Ranking minibinder variants against a thioredoxin-like fold protein

The target was a thioredoxin-like fold domain-containing protein from Bacillota.

Target sequence: MKHVRMMYLKGCPHCKAAFAMVKQLQEAYPELRDIHIETIEEQEHKELADSLDYWYVPTYFVDGEKLLEGVPSVDQIERVLRAAL

Starting binder sequence: QVTVDDNKVIEMFRPEFISEFDYEKDEEPFEVGIKFLADGRKYRYYATILVEKDGDNFSFTVIGSSIERLN

Folding the sequences together gives this model.
Amino acid sequence: MKHVRMMYLKGCPHCKAAFAMVKQLQEAYPELRDIHIETIEEQEHKELADSLDYWYVPTYFVDGEKLLEGVPSVDQIERVLRAAL
Amino acid sequence: QVTVDDNKVIEMFRPEFISEFDYEKDEEPFEVGIKFLADGRKYRYYATILVEKDGDNFSFTVIGSSIERLN
Repeated sequence: MKHVRMMYLKGCPHCKAAFAMVKQLQEAYPELRDIHIETIEEQEHKELADSLDYWYVPTYFVDGEKLLEGVPSVDQIERVLRAAL
Repeated sequence: QVTVDDNKVIEMFRPEFISEFDYEKDEEPFEVGIKFLADGRKYRYYATILVEKDGDNFSFTVIGSSIERLN
């Protein structure tokens, strides 16, 4: 499985929505349950966050490729998860 | 001197963007964060936004903000 990284900001409603969509998709689809997402809060990891090529949260990288940045939809999150298979 | 227009931040959270969120609990502030370029320099903007529901309307108030240069 490919490496998945999520950049997020604590207290951000779009990030909360993304977490909920991941949970929903993994509950609905057994093949997605083994995907591990490294979640990184950008204020707790400022040097890393400042070095990465993203401008808005939430942002998902799969094997270092940015696949989603900004306001999420369930379809976009599913595409990110399936790209990690 | 780099500034961020509070109205542009509030536009990101207009009712048509947030109508899909459950704002019945929404007297608590929430945070937004944006990186951007200005004059070739990278900046990070944070804002704390209070959203209040009053009947059929939402009001949005930026109650705190910061800008930090990254490079």

Every structure and every effect on binding described here came from computation, not from an experiment.

The first mutant made F36V and I67V in the starting design, which served as the initial template. Binder Phe36, on the first strand, only grazed target Trp55, and binder Ile67, on the third, had no consistent target contact. Applied to the template, the pair was predicted to disfavor binding and was dropped. No reliable bound structure emerged. The old contacts hardly explained this, though the smaller valines may have loosened the binder's own packing.

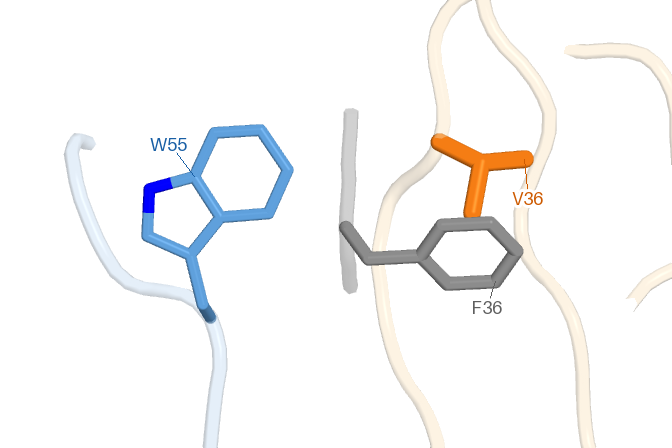
F36V beside target Trp55, with the old side chain in gray, the new one in orange and the target in blue. Here and below, any dashes link polar atoms that lie close in one sampled model; the discussion ignores those that don't recur across predictions.

Next came E16A and K35M. Binder Glu16, in the helix, had no lasting target contact. Binder Lys35, on the first strand, lay against target Tyr54 and Trp55 and hydrogen-bonded to the backbone of Ala49, Leu52 and Tyr54. In the predictions, this mutant looked like a far better binder than the template and replaced it. Ala16 nestled against target Pro13 and His14, while Met35 gave up the lysine's side-chain hydrogen bonds but kept the aromatic packing and a main-chain bond to Trp55. Binder Glu20 now reached target Pro13 and Ala17, and binder Glu28 formed a salt bridge with target Lys16, although binder Leu70 eased away from target Asp50. A small, uncharged residue at position 16 may have let the helix settle closer, but neither change was tested alone.

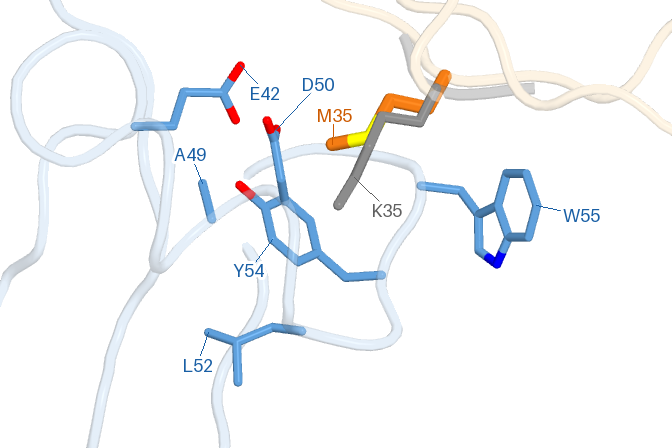
K35M among target Glu42, Ala49, Asp50, Leu52, Tyr54 and Trp55.

I34F and L70I were then made together. Binder Ile34, on the first strand, rested on target Tyr56, and binder Leu70, in a loop, just brushed target Asp50. Carrying both changes, the binder was expected to attach more firmly, and it became the template. Phe34 kept the Tyr56 contact, Ile70 packed against Asp50, and binder Glu20 gained a backbone hydrogen bond to target Lys16. An aromatic ring may have suited the tyrosine better, or the branched isoleucine may have seated the loop more snugly.

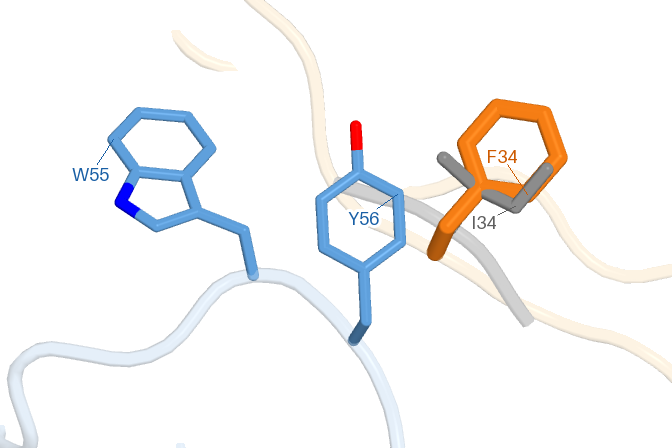
I34F next to target Trp55 and Tyr56.

Another mutant combined Y46E and E68Q. Binder Tyr46, on the second strand, touched target Leu9, Glu42 and Gln43 and hydrogen-bonded to that glutamate. Binder Glu68, on the third strand, formed a salt bridge with target Lys46. With these changes, the modelled binder appeared to bind much less tightly, so the template stayed. The mutant could not be placed with confidence. Plausibly, it suffered from trading a ring for a negative charge beside target Glu42 while also losing an ion pair.

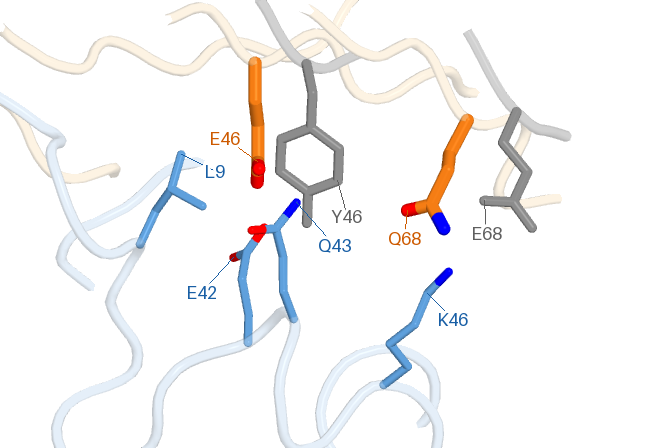
Y46E and E68Q laid onto the template's pose, with target Leu9, Glu42, Gln43 and Lys46.

L37M and E68S altered binder Leu37, a first-strand residue lying on target Trp55, and the glutamate paired with target Lys46. For this mutant, the computed interface bound about the same, and the template was kept. Met37 still covered Trp55, but Ser68 had no steady partner, and binder Glu20 lost its backbone bond to target Lys16. Methionine seemed a fair hydrophobic substitute for leucine, and the salt bridge at position 68 looked dispensable, which cast suspicion on Y46E in the previous mutant.

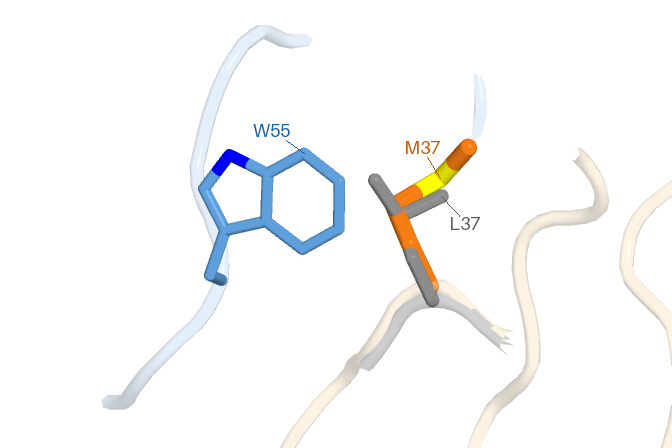
L37M against target Trp55.

F13H and E68W followed. Binder Phe13, in the helix, leaned on target His14, and binder Glu68 paired with target Lys46. On evaluation, this binder was predicted to bind far more weakly than the template and was set aside. It gave no trustworthy complex. Since serine had been tolerated at 68, the missing salt bridge was an unlikely explanation by itself. The more polar histidine or the bulky tryptophan could have been responsible.

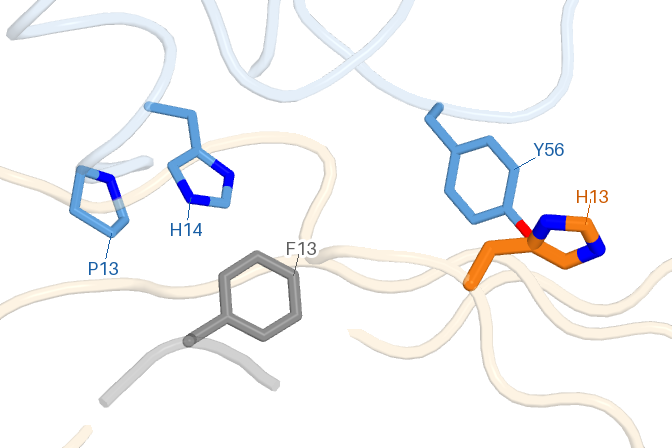
F13H overlaid on the template's pose, near target Pro13, His14 and Tyr56.

A16N and K42M changed binder Ala16, which sat against target Pro13 and His14, and binder Lys42, which reached from the second strand to target Trp55. Applied to the template, they strongly disfavored predicted binding and were not kept. The binding geometry was left uncertain. Asparagine may have been too large and polar for the alanine's niche, though a cost from replacing the lysine could not be excluded.

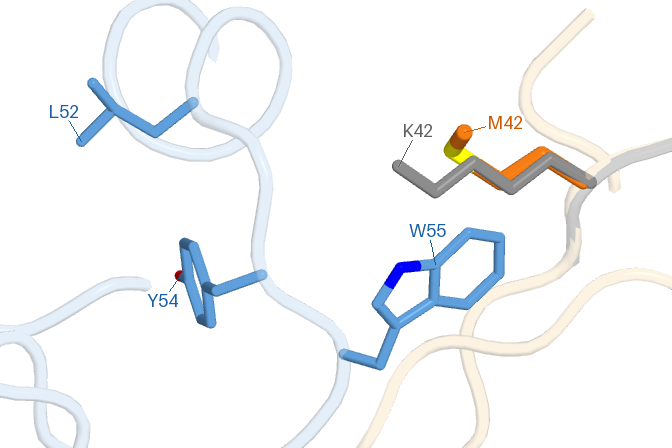
K42M placed on the template's pose, with target Leu52, Tyr54 and Trp55.

A16V was paired with E28W. Binder Ala16 touched target Pro13 and His14, while binder Glu28, on the first strand, held the salt bridge to target Lys16. As modelled, this mutant looked like a far worse binder than the template, which remained in place. No convincing bound arrangement was found. Valine is wider than alanine and less comfortable in a helix, and tryptophan cannot form a salt bridge, so either change might have hurt.

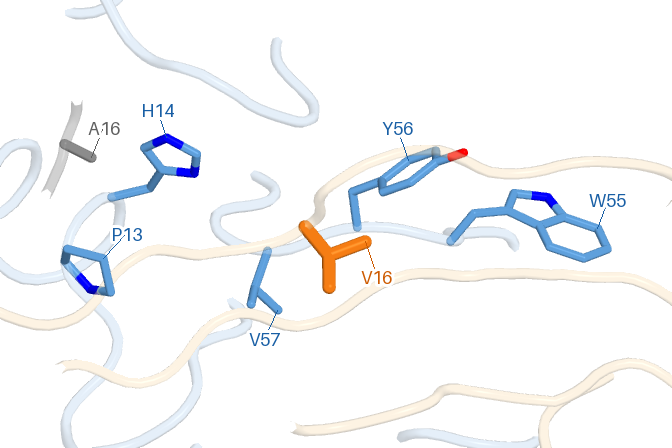
A16V superimposed on the template's pose, with target Pro13, His14, Trp55, Tyr56 and Val57.

F17D and F30A replaced binder Phe17, in the helix, and Phe30, on the first strand, both of which lay against target Pro13. Carrying these changes, the binder was expected to attach far less firmly and was discarded. Its position on the target was unresolved. Aromatic rings pack well against proline, and removing both probably stripped that surface away, perhaps also weakening the packing between the binder's helix and sheet.

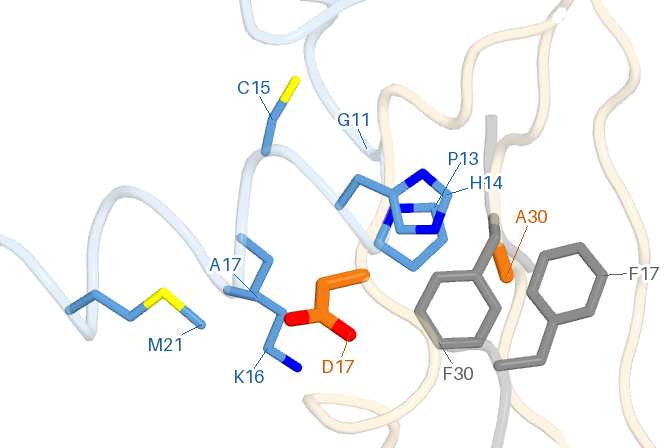
F17D and F30A laid onto the template's pose, with target Gly11, Pro13, His14, Cys15, Lys16, Ala17 and Met21.

E28W was also tried with E31M. Binder Glu28 paired with target Lys16. Binder Glu31, on the same strand, ran along target Leu9, Lys10 and Gly11 and made main-chain hydrogen bonds with Gly11 and Cys12. With this pair, the binder appeared in the predictions to bind much less tightly, and the template stood. There was no dependable structure to inspect. Methionine could in principle keep main-chain bonds, and both mutants containing E28W fared badly, making the tryptophan a reasonable but unproven suspect.

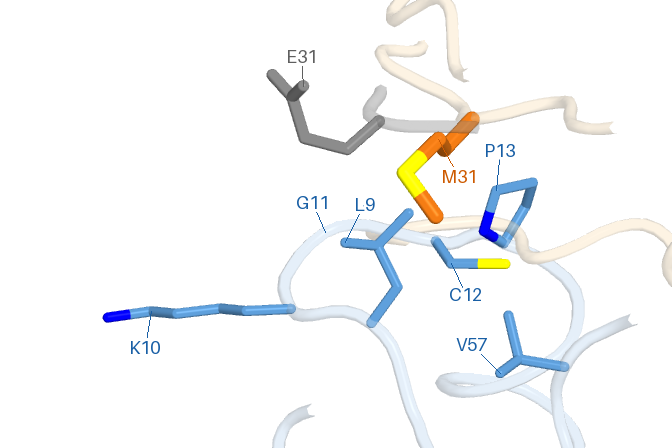
E31M overlaid on the template's pose, beside target Leu9 through Pro13 and Val57.

A16L and F34Y changed binder Ala16, facing target Pro13 and His14, and binder Phe34, facing target Tyr56. For this mutant, the interface was computed to bind far worse, so neither change was carried forward. Both new side chains kept their predecessors' partners, but binder Glu20 lost its packing on target Lys16 and Ala17 and its backbone bond to that lysine. Because Glu20 lay one helical turn from position 16, the larger leucine may have propped the helix away from the target. The added hydroxyl at 34 could also have contributed.

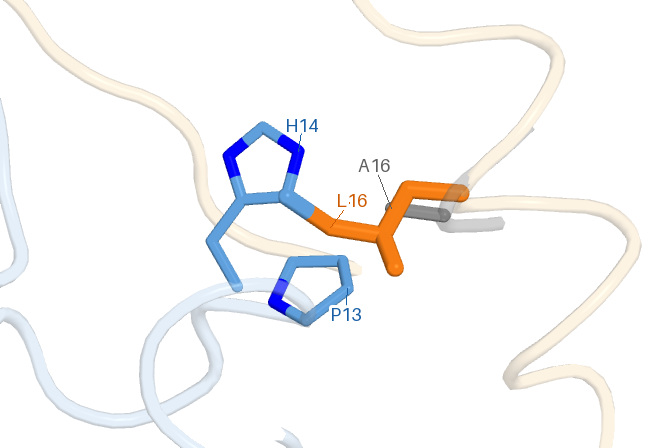
A16L beside target Pro13 and His14.

The next mutant carried E20D and R44P. Binder Glu20, in the helix, contacted target Pro13, Lys16 and Ala17, and binder Arg44, on the second strand, formed salt bridges with target Glu42 and Asp50. Once evaluated, it was predicted to bind far more weakly than the template and was rejected. No binding mode could be trusted. Proline removed the positive charge and probably disturbed the strand, while the shorter aspartate may have fallen short of the target.

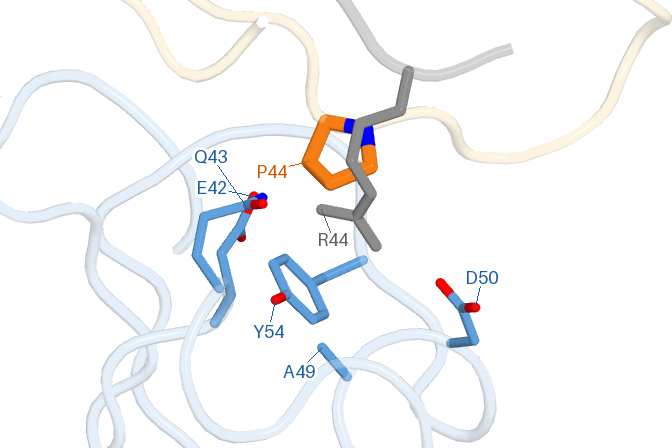
R44P with target Glu42, Gln43, Ala49, Asp50 and Tyr54.

L37P and Y46F changed binder Leu37, on target Trp55, and binder Tyr46, on target Leu9, Glu42 and Gln43. Applied to the template, the pair was predicted to be roughly binding-neutral and was not adopted. Pro37 still met Trp55, and Phe46 kept Leu9 and Gln43 but lost both packing and hydrogen bonding with target Glu42. Binder Lys42 gained a hydrogen bond to the backbone of target Tyr54. Binder Glu31 gained one to the backbone of target Gly11, but left Lys10 and approached the target's like-charged Glu41. The ring at 46 seemed to matter more than its hydroxyl, although the new bonds may have offset a loss.

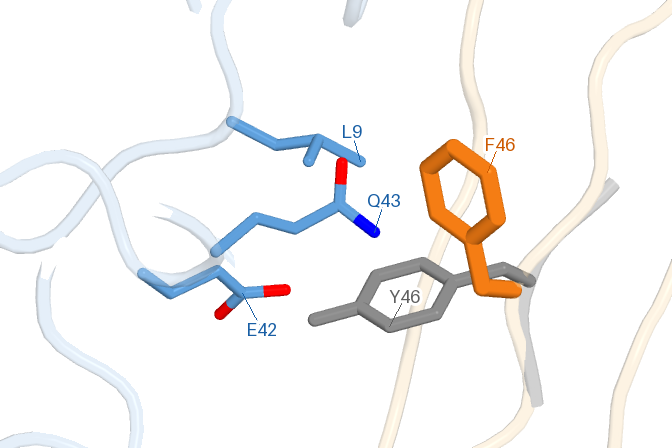
Y46F among target Leu9, Glu42 and Gln43.

F17I and R44I replaced binder Phe17, against target Pro13, and binder Arg44, bridging target Glu42 and Asp50. By prediction, this mutant looked like a far worse binder than the template, which was retained. It had no well-defined placement. Isoleucine suits a strand, so at 44 the lost charge was a likelier problem than backbone distortion, but the missing ring at 17 was an equally possible cause.

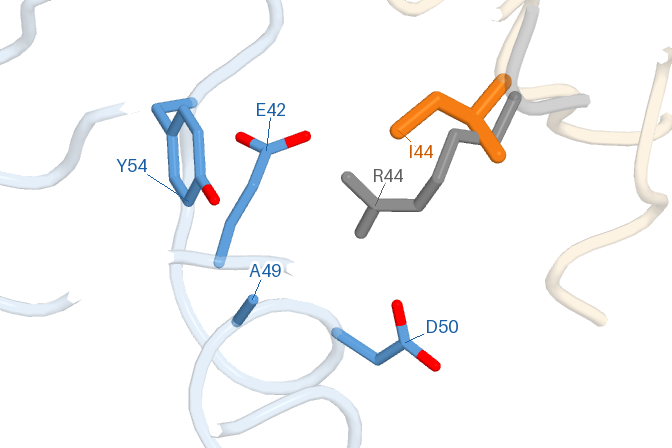
R44I placed on the template's pose, with target Glu42, Ala49, Asp50 and Tyr54.

K42M was combined with Y46N. Binder Lys42 lay along target Trp55, and binder Tyr46 covered target Leu9, Glu42 and Gln43. Carrying both, the binder was expected to attach much less firmly, and the template was unchanged. The complex was too uncertain to read contacts from. A need for a ring at 46 would fit the results with glutamate, phenylalanine and asparagine, yet K42M had also appeared in another poor mutant and could have shared the blame.

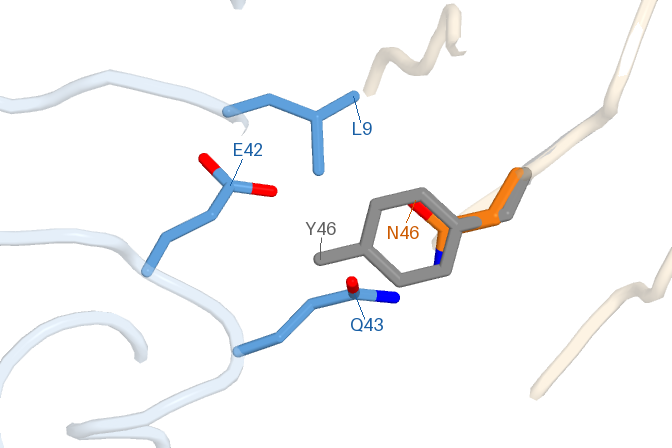
Y46N superimposed on the template's pose, with target Leu9, Glu42 and Gln43.

G33A and M35K both fell on the first strand. Binder Gly33 skimmed target Leu9 and Val57, while binder Met35 lay on target Tyr54 and Trp55. With these changes, the modelled binder appeared to bind about as tightly, so the template stayed. Ala33 made only glancing contacts, now including target Glu42. Lys35 kept the packing and the main-chain bond to Trp55 and regained its hydrogen bonds to the backbone of target Ala49, Leu52 and Tyr54. Either long side chain seemed acceptable at 35, which hinted that E16A mattered more in the earlier pairing, though G33A clouded that comparison.

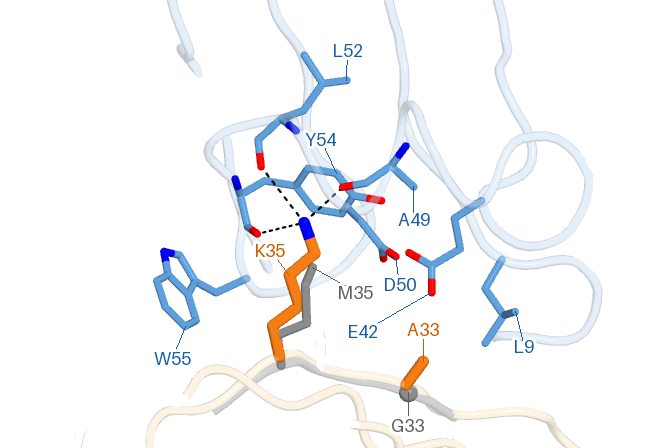
M35K and G33A with target Leu9, Glu42, Ala49, Asp50, Leu52, Tyr54 and Trp55.

The best design overall carried E16A, I34F, K35M and L70I. It was predicted to bind far better than the start, with a confidently modelled interface.

Its sequence: QVTVDDNKVIEMFRPAFISEFDYEKDEEPFEVGFMFLADGRKYRYYATILVEKDGDNFSFTVIGSSIERIN

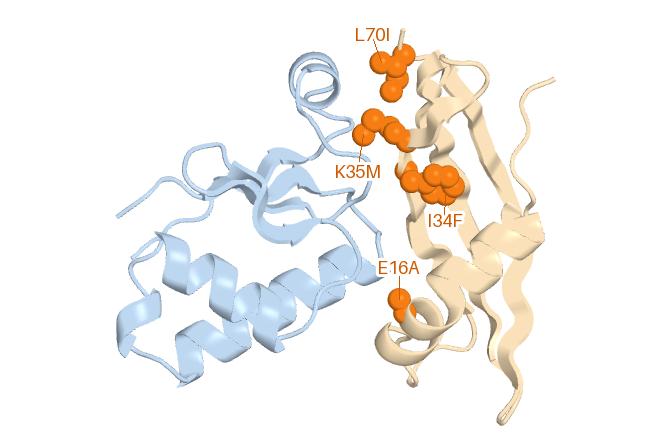
The whole final complex, with the target in pale blue, the binder in pale orange and the side chains that differ from the start as orange spheres.

Since the changes came in pairs, the preferences at single positions remained inferences. Around target Pro13 and His14, the predictions favored a small alanine at binder position 16, surrounded by phenylalanines at 13, 17 and 30, with binder Glu20 and Glu28 engaging target Lys16. Along the first strand, the best design paired the backbone of binder residue 31 with target Gly11 and Cys12, and that of residue 35 with target Trp55. The target's aromatic stretch from Tyr54 to Tyr56 was well served by binder Phe34, methionine or lysine at 35, a nonpolar residue at 37 and lysine at 42. On the second strand, the predictions favored arginine at 44 for target Glu42 and Asp50, and tyrosine or phenylalanine at 46 for target Leu9 and Gln43. Isoleucine at 70 belonged to a favorable pair, while the salt bridge at 68 looked optional. The predictions argued against anything larger than alanine at 16, tryptophan at 28 or 68, removing the rings around target Pro13 and His14, losing the charge at 44, or putting a polar, ringless side chain at 46.